Our target is a YokU family protein from Bacillales, or possibly one domain of it. The site spans several strands, the loops beside them and one side of a helix.

Here is the target: MGHNELKICEWCEEKTASPFSSDVYWELPDGSRAIQITHVPGLRCSRCDMEYQEELVINEIEDQLMLIDTRAIDKEIEYNNLMAIPRLLKKNYFRF

And here is our starting design, a 92-residue minibinder: SFLREVRRLMEAELKKAEAAPPEETSTLRLDLGPKYFRPAVAMQNLLRRNGGPPVRVDPEGEIVIKAANKHLDRLRAAHEAAVAEYEERLRQ

This is the structural model for those sequences.
Amino acid sequence: MGHNELKICEWCEEKTASPFSSDVYWELPDGSRAIQITHVPGLRCSRCDMEYQEELVINEIEDQLMLIDTRAIDKEIEYNNLMAIPRLLKKNYFRF
Amino acid sequence: SFLREVRRLMEAELKKAEAAPPEETSTLRLDLGPKYFRPAVAMQNLLRRNGGPPVRVDPEGEIVIKAANKHLDRLRAAHEAAVAEYEERLRQ
């Protein structure tokens, strides 16, 4: 996002949030283990120093993790590679 | 236990932040130690799901939360909900 305008920070409400890539730990949906997701798109507020992911990104990560086979993910995965994993077909036949 | 420690540390950090001016931000640091790294990640996710601020957890088991002081009630509410959800998971 280095060419978009600043966004309103979700916490201090000033228009000082800008793109910020970060590495975050994420518990798999079944609670079995944690992985590190690297280069996750997010924001950092220059006023209050909050670093965060927007709700859409959080929901996309949660939805992706619910719909893919996570057994091939080792300890870490880059965000773009995580989002590129093909989702399992149809809700009917697979559980995680 | 993990929940006893996280409650103790969070209450202490919240009380310090609540004493600070409301126009400032606070950094809350909960040093739980490396044996609690995995439950700390679970709490991070539960805080996120319950409307809390973003948090960082490292392998040494430190949870770091930056919170605008005007939103500390929101953080406290998210923490209480996250703890309740974690307790429900333990009963399973």

The target offers aromatic surfaces at Tyr25 and Trp26 on a strand and Trp11 in a loop, along with acidic groups such as Glu27, Glu51 and Glu62. All structures and binding effects here are computed from models, not measured. Each trial alters the best design so far, the incumbent, and is judged against it.

We begin with R48W+R56N+R89K. The binder's Arg48, on its second helix, rests against target Trp26 and Ile58, while its Arg56 and Arg89 form salt bridges with target Glu51 and Glu27. Predicted affinity decreases sharply. No reliable bound arrangement emerges, but a bulky ring and a lost charge are plausible causes.

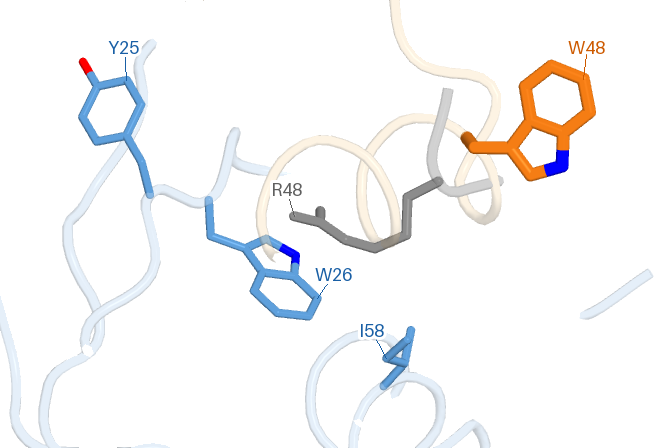
R48W near target Tyr25, Trp26 and Ile58, with the old side chain gray, the new one orange and target residues blue. Each close-up shows one of several predicted models, with close polar atoms joined by dashes; the description keeps to bonds found in a majority of the models.

Trial two is F37N+R48F, both on the second helix. Binder Phe37 lies against target Tyr25, and Arg48 against target Trp26 and Ile58. The result is a large predicted loss. The binder's placement becomes uncertain, perhaps from removing one aromatic ring, perhaps from adding the other.

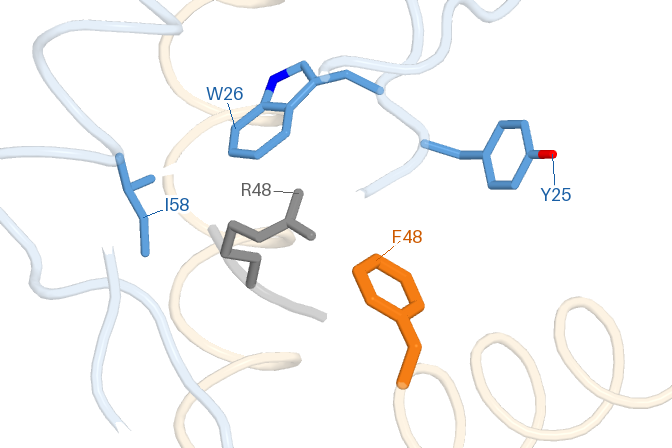
R48F, overlaid on the incumbent's pose, beside target Tyr25, Trp26 and Ile58.

In trial three, R49L+P53D+R56M, the two binder arginines pair with target Glu62 and Glu51, and the loop proline touches target Trp11. This is computed to be unfavorable. The new contacts are unresolved, though removing two positive charges and adding a negative one probably suits this acidic site poorly.

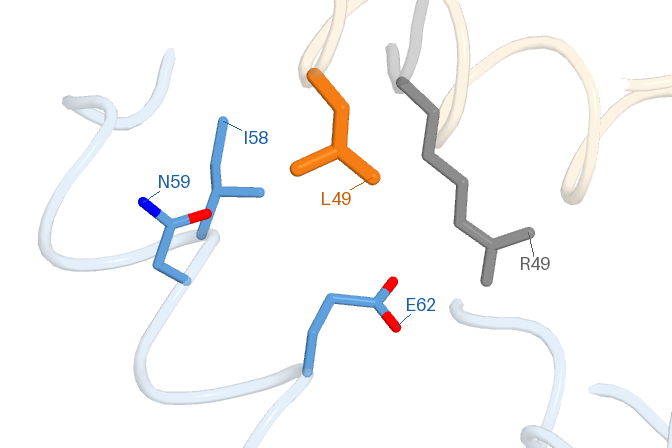
R49L with target Ile58, Asn59 and Glu62.

Next comes V41M+Q44L+K66F. On the binder's second helix, Val41 nestles among target Tyr25, Trp26, Glu27 and Ala34, and Gln44 grazes Tyr25. Binder Lys66, on the third strand, meets target Asp49 and Met50. The modelled interface deteriorates badly, leaving no trustworthy geometry. Methionine may be too long for the valine's niche, although the other substitutions could contribute.

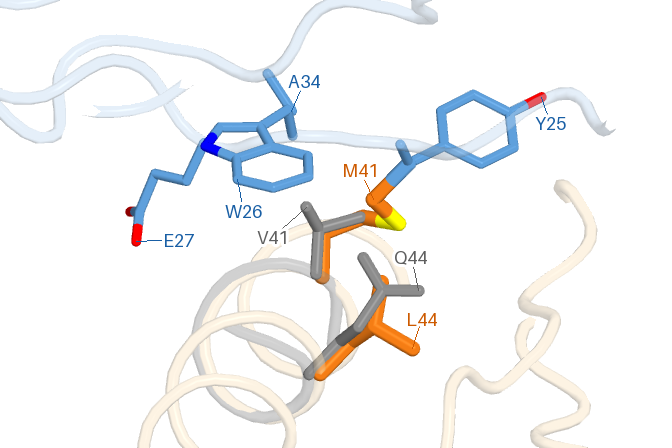
V41M+Q44L among target Tyr25, Trp26, Glu27 and Ala34.

Trial five is T25F+P54E+V57P. Thr25, on the binder's first strand, touches target Cys48; its loop residue Pro54 lies against target Trp11 and Tyr52; and its Val57 brushes target Tyr25. The combination is predicted to be very harmful. We have no dependable contacts to inspect, but proline could disrupt the binder's second strand.

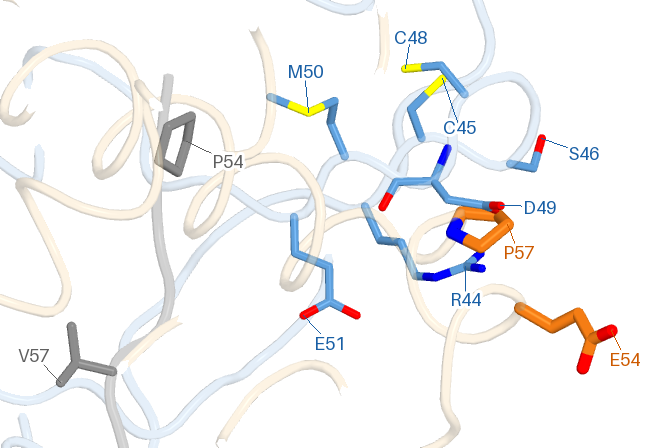
P54E+V57P, overlaid on the incumbent's pose, with target residues including Cys48, Asp49, Met50 and Glu51.

Trial six rewrites a binder loop with G52V+P53S+P54G. Gly52 skims target Trp11, both prolines rest on it, and Pro54 also reaches target Tyr52. Predicted affinity is essentially unchanged, so the incumbent stays. Val52 now lies against Trp11, while Ser53 and the Gly54 backbone hydrogen-bond to the target backbone at Gln53 and Glu51, respectively. These contacts may simply compensate for those the prolines made.

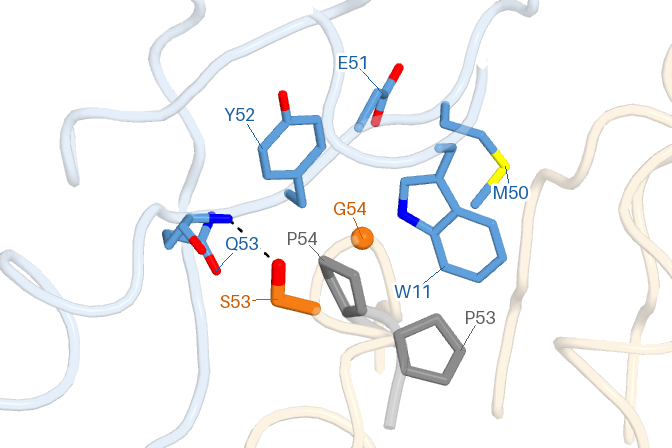
P53S+P54G with target Trp11, Met50, Glu51, Tyr52 and Gln53.

Now consider R48V+K66H, replacing the binder arginine against target Trp26 and Ile58 and the lysine against target Asp49 and Met50. Predicted affinity decreases. The complex is poorly defined, but both replacements are shorter and may fail to reach their partners.

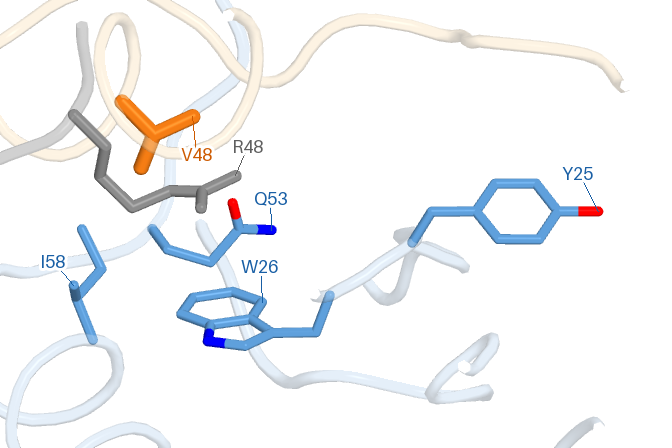
R48V beside target Tyr25, Trp26, Gln53 and Ile58.

Trial eight is T25Y+F37R+Q44I. Binder Thr25 meets target Cys48, while Phe37 and, faintly, Gln44 meet target Tyr25. The predicted loss is large, and the binder finds no convincing position. As in trial two, giving up the Phe37 ring is a possible cause.

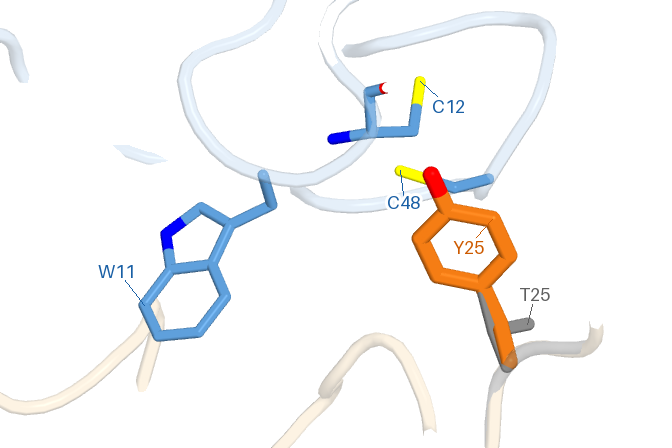
T25Y, overlaid on the incumbent's pose, near target Trp11, Cys12 and Cys48.

With P59L+K70M+R74M, we change two binder loop residues, Pro59 against target Tyr25 and Lys70 paired with target Glu13, plus Arg74, which reaches target Trp11 from the third helix. This is computed to be strongly unfavorable. Without a reliable structure, we can only suspect the lost positive charges or a loosened loop.

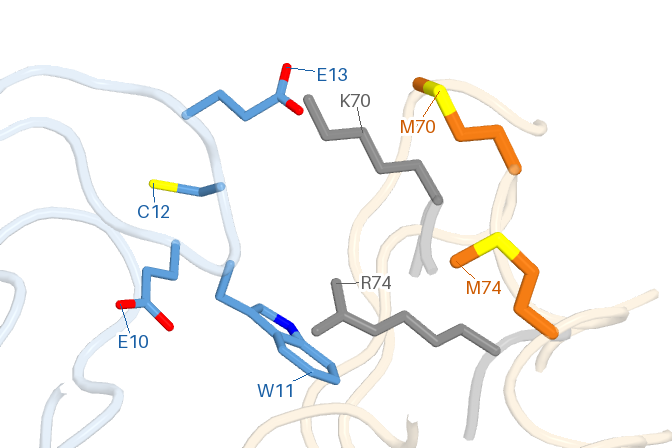
K70M+R74M with target Glu10, Trp11, Cys12 and Glu13.

Trial ten, R56S+K66E, alters two binder strands, where Arg56 pairs with target Glu51 and Lys66 lies along target Asp49 and Met50. The modelled interface deteriorates. Its geometry is uncertain, but serine cannot keep the salt bridge, and the acidic patch may repel glutamate.

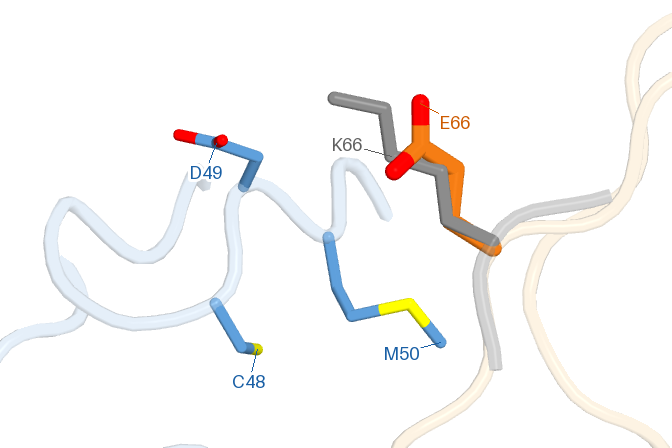
K66E near target Cys48, Asp49 and Met50.

Trial eleven is K66R+H71K. Binder Lys66 again starts against target Asp49 and Met50, and the loop residue His71 just grazes target Trp11 and Glu13. The pair is predicted to be harmless, with no clear gain, so the starting design remains the incumbent. Arg66 keeps the same partners, Lys71 forms a salt bridge with Glu13, and binder Ala68 meets target Cys12. The contacts don't explain why these additions bring no benefit.

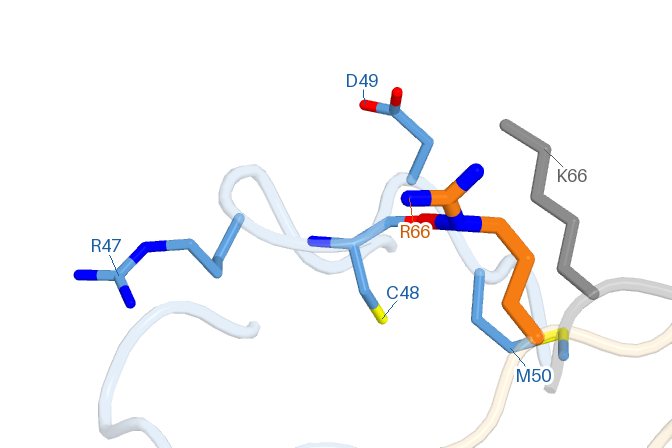
K66R beside target Arg47, Cys48, Asp49 and Met50.

In R48V+H71W, the outgoing binder arginine rests on target Trp26 and Ile58, and the histidine lightly touches target Trp11 and Glu13. We get a predicted loss, with no settled placement. Valine may again be too short, though the added tryptophan could also be responsible.

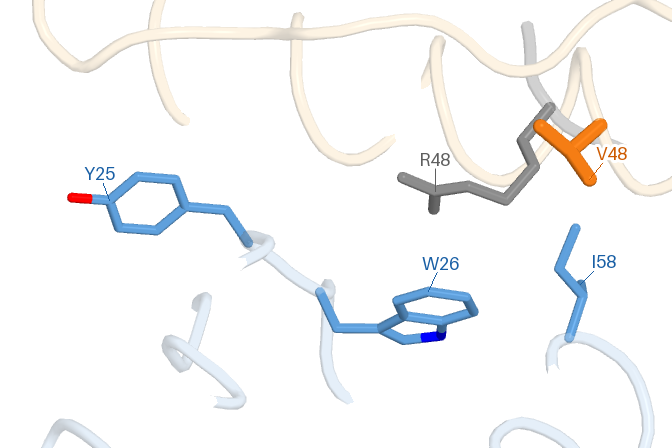
R48V with target Tyr25, Trp26 and Ile58.

Trial thirteen is R38L+R48M+A68L. Arg38, on the binder's second helix, hydrogen-bonds to the backbone of target Gly31 and Ser32 and lies against target Arg33. Binder Arg48 contacts target Trp26 and Ile58, and Ala68, on the third strand, skims target Trp11. Predicted affinity increases greatly, and this variant becomes the incumbent.

Leu38 sits against target Glu27, Arg33 and Ala34, Met48 keeps the arginine's partners, and Leu68 reaches target Cys12, while binder Lys70 loses its salt bridge to target Glu13. Leu38 may relieve repulsion from Arg33, and methionine may offer a nonpolar patch a long, flexible chain without burying a charge. No single substitution can take the credit.

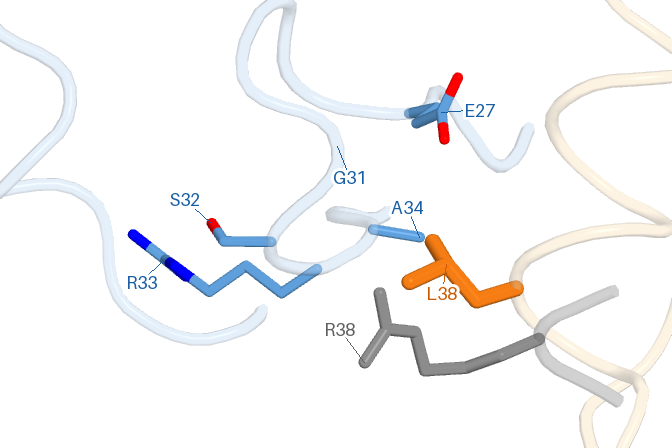
R38L among target Glu27, Gly31, Ser32, Arg33 and Ala34.

On that background comes P53E+V57R+R74W. Binder Pro53 and Arg74 both contact target Trp11, and Val57 brushes target Tyr25. The set is predicted to be very harmful. The bound arrangement is unclear, but disturbing two neighbors of Trp11 at once may be costly.

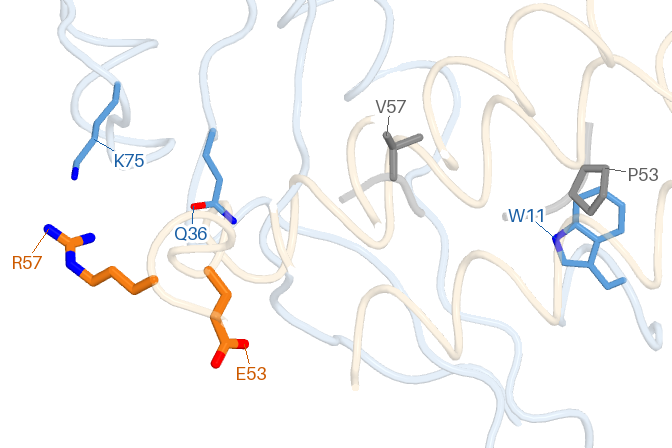
P53E+V57R, overlaid on the incumbent's pose, with target Trp11, Gln36 and Lys75.

Trial fifteen is P53I+H71K. Both binder loop residues rest on target Trp11, and in this incumbent His71 also hydrogen-bonds to its backbone. The modelled interface improves, and both substitutions are carried forward.

Lys71 preserves the histidine's contacts, whereas Ile53 hardly reaches Trp11. Binder Met48 gains target Val24, and binder Lys66 and Arg74 gain salt bridges to target Glu51 and Glu10. Meanwhile, Lys66 leaves target Met50, and binder Pro54 leaves Glu51. The benefit may therefore come indirectly, from adjustments across the interface.

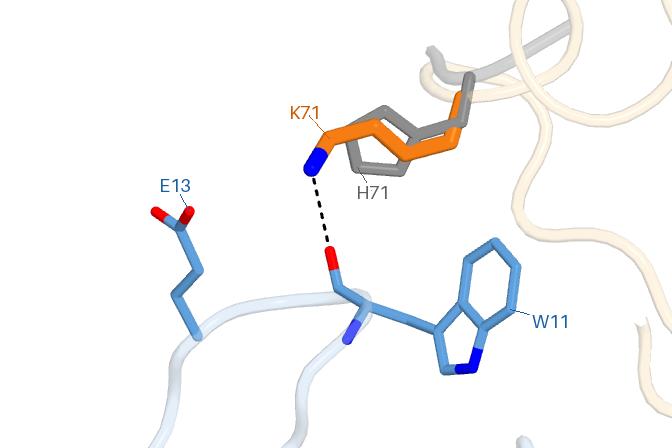
H71K beside target Trp11 and Glu13.

Next is V41W+M48Y+I53F. Binder Val41 sits among target Tyr25, Trp26, Glu27 and Ala34; Met48 touches target Val24, Trp26 and Ile58; and Ile53 grazes target Trp11. Predicted affinity decreases steeply. No credible complex emerges, plausibly because large rings crowd the second helix away from the target.

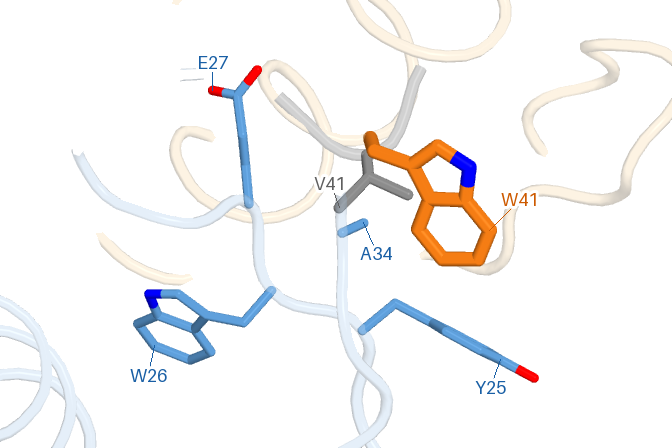
V41W among target Tyr25, Trp26, Glu27 and Ala34.

In trial seventeen, T25Q+L38W, binder Thr25 starts with a hydrogen bond to the backbone of target Cys48, and Leu38 lies against target Arg33 and Ala34. The pair is computed to be strongly unfavorable. Yet Gln25 keeps that bond, Trp38 adds target Ser32, and binder Gln25, Lys66 and Leu68 all pick up target Met50. Binder Pro54 does lose target Tyr52, and Lys66 its salt bridge to target Glu51. Those losses may matter, but they don't clearly explain so large a drop.

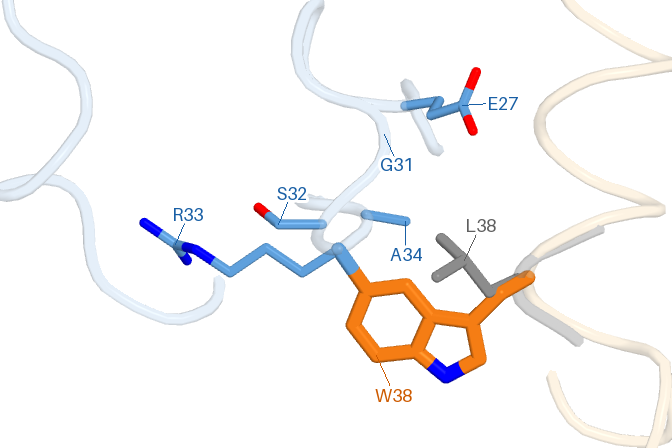
L38W with target Glu27, Gly31, Ser32, Arg33 and Ala34.

Trial eighteen is T25K+A42H+R49N. Binder Thr25 bonds to the backbone of target Cys48; on the second helix, Ala42 skims target Glu27 and Arg49 forms a salt bridge with target Glu62. The outcome is a predicted loss, so the incumbent stands. Lys25 touches Cys48 without the hydrogen bond and pairs with target Asp49, His42 rests on Glu27, and Asn49 touches Glu62 without a salt bridge. Among other shifts, binder Lys66 loses target Glu51 and Met48 loses target Val24. The forfeited interactions probably outweigh the new ones.

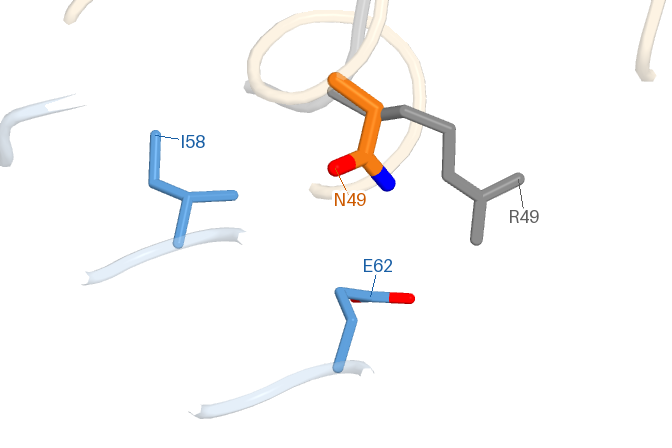
R49N near target Ile58 and Glu62.

The best design overall is thus the one from trial fifteen, carrying R38L+R48M+P53I+A68L+H71K, with a large predicted gain over the start and a confidently modelled interface.

Its sequence is: SFLREVRRLMEAELKKAEAAPPEETSTLRLDLGPKYFLPAVAMQNLLMRNGGIPVRVDPEGEIVIKALNKKLDRLRAAHEAAVAEYEERLRQ

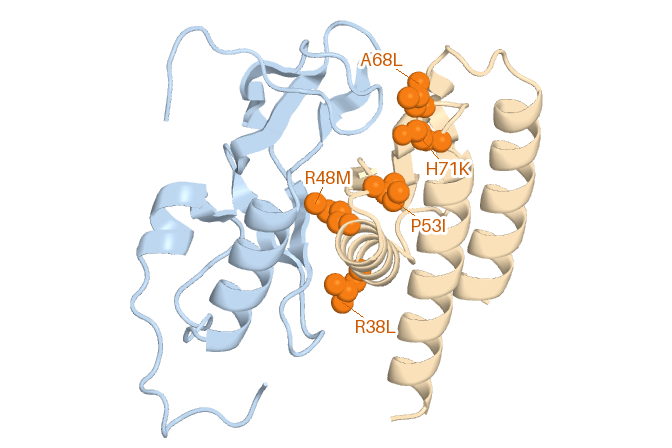
The whole final complex, with the target pale blue, the binder pale orange and side chains that differ from the start as orange spheres.

So what does this target want? Since the substitutions always come in groups, the preferences at each position are inferences. The predictions favor a binder helix laid across target Tyr25 and Trp26, with an aromatic Phe37, a medium-sized nonpolar Leu38, a compact Val41 and a flexible, uncharged Met48. On that helix, Gln44 and Asn45 hydrogen-bond to the target backbone. Around target Trp11, they favor contact from binder Pro54, Leu68, Lys71 and Arg74, although the loop holding Pro54 tolerates some rewriting. They also favor positive side chains at binder positions 49, 66, 74 and 89, facing target Glu62, Glu51, Glu10 and Glu27, and a small hydrogen-bonding residue at binder position 25.

The same predictions argue against aromatic rings or valine at binder position 48, extra bulk at 25, 38 or 41, losing the ring at 37, proline within the second strand, and removing or reversing the charges that pair with those four glutamates.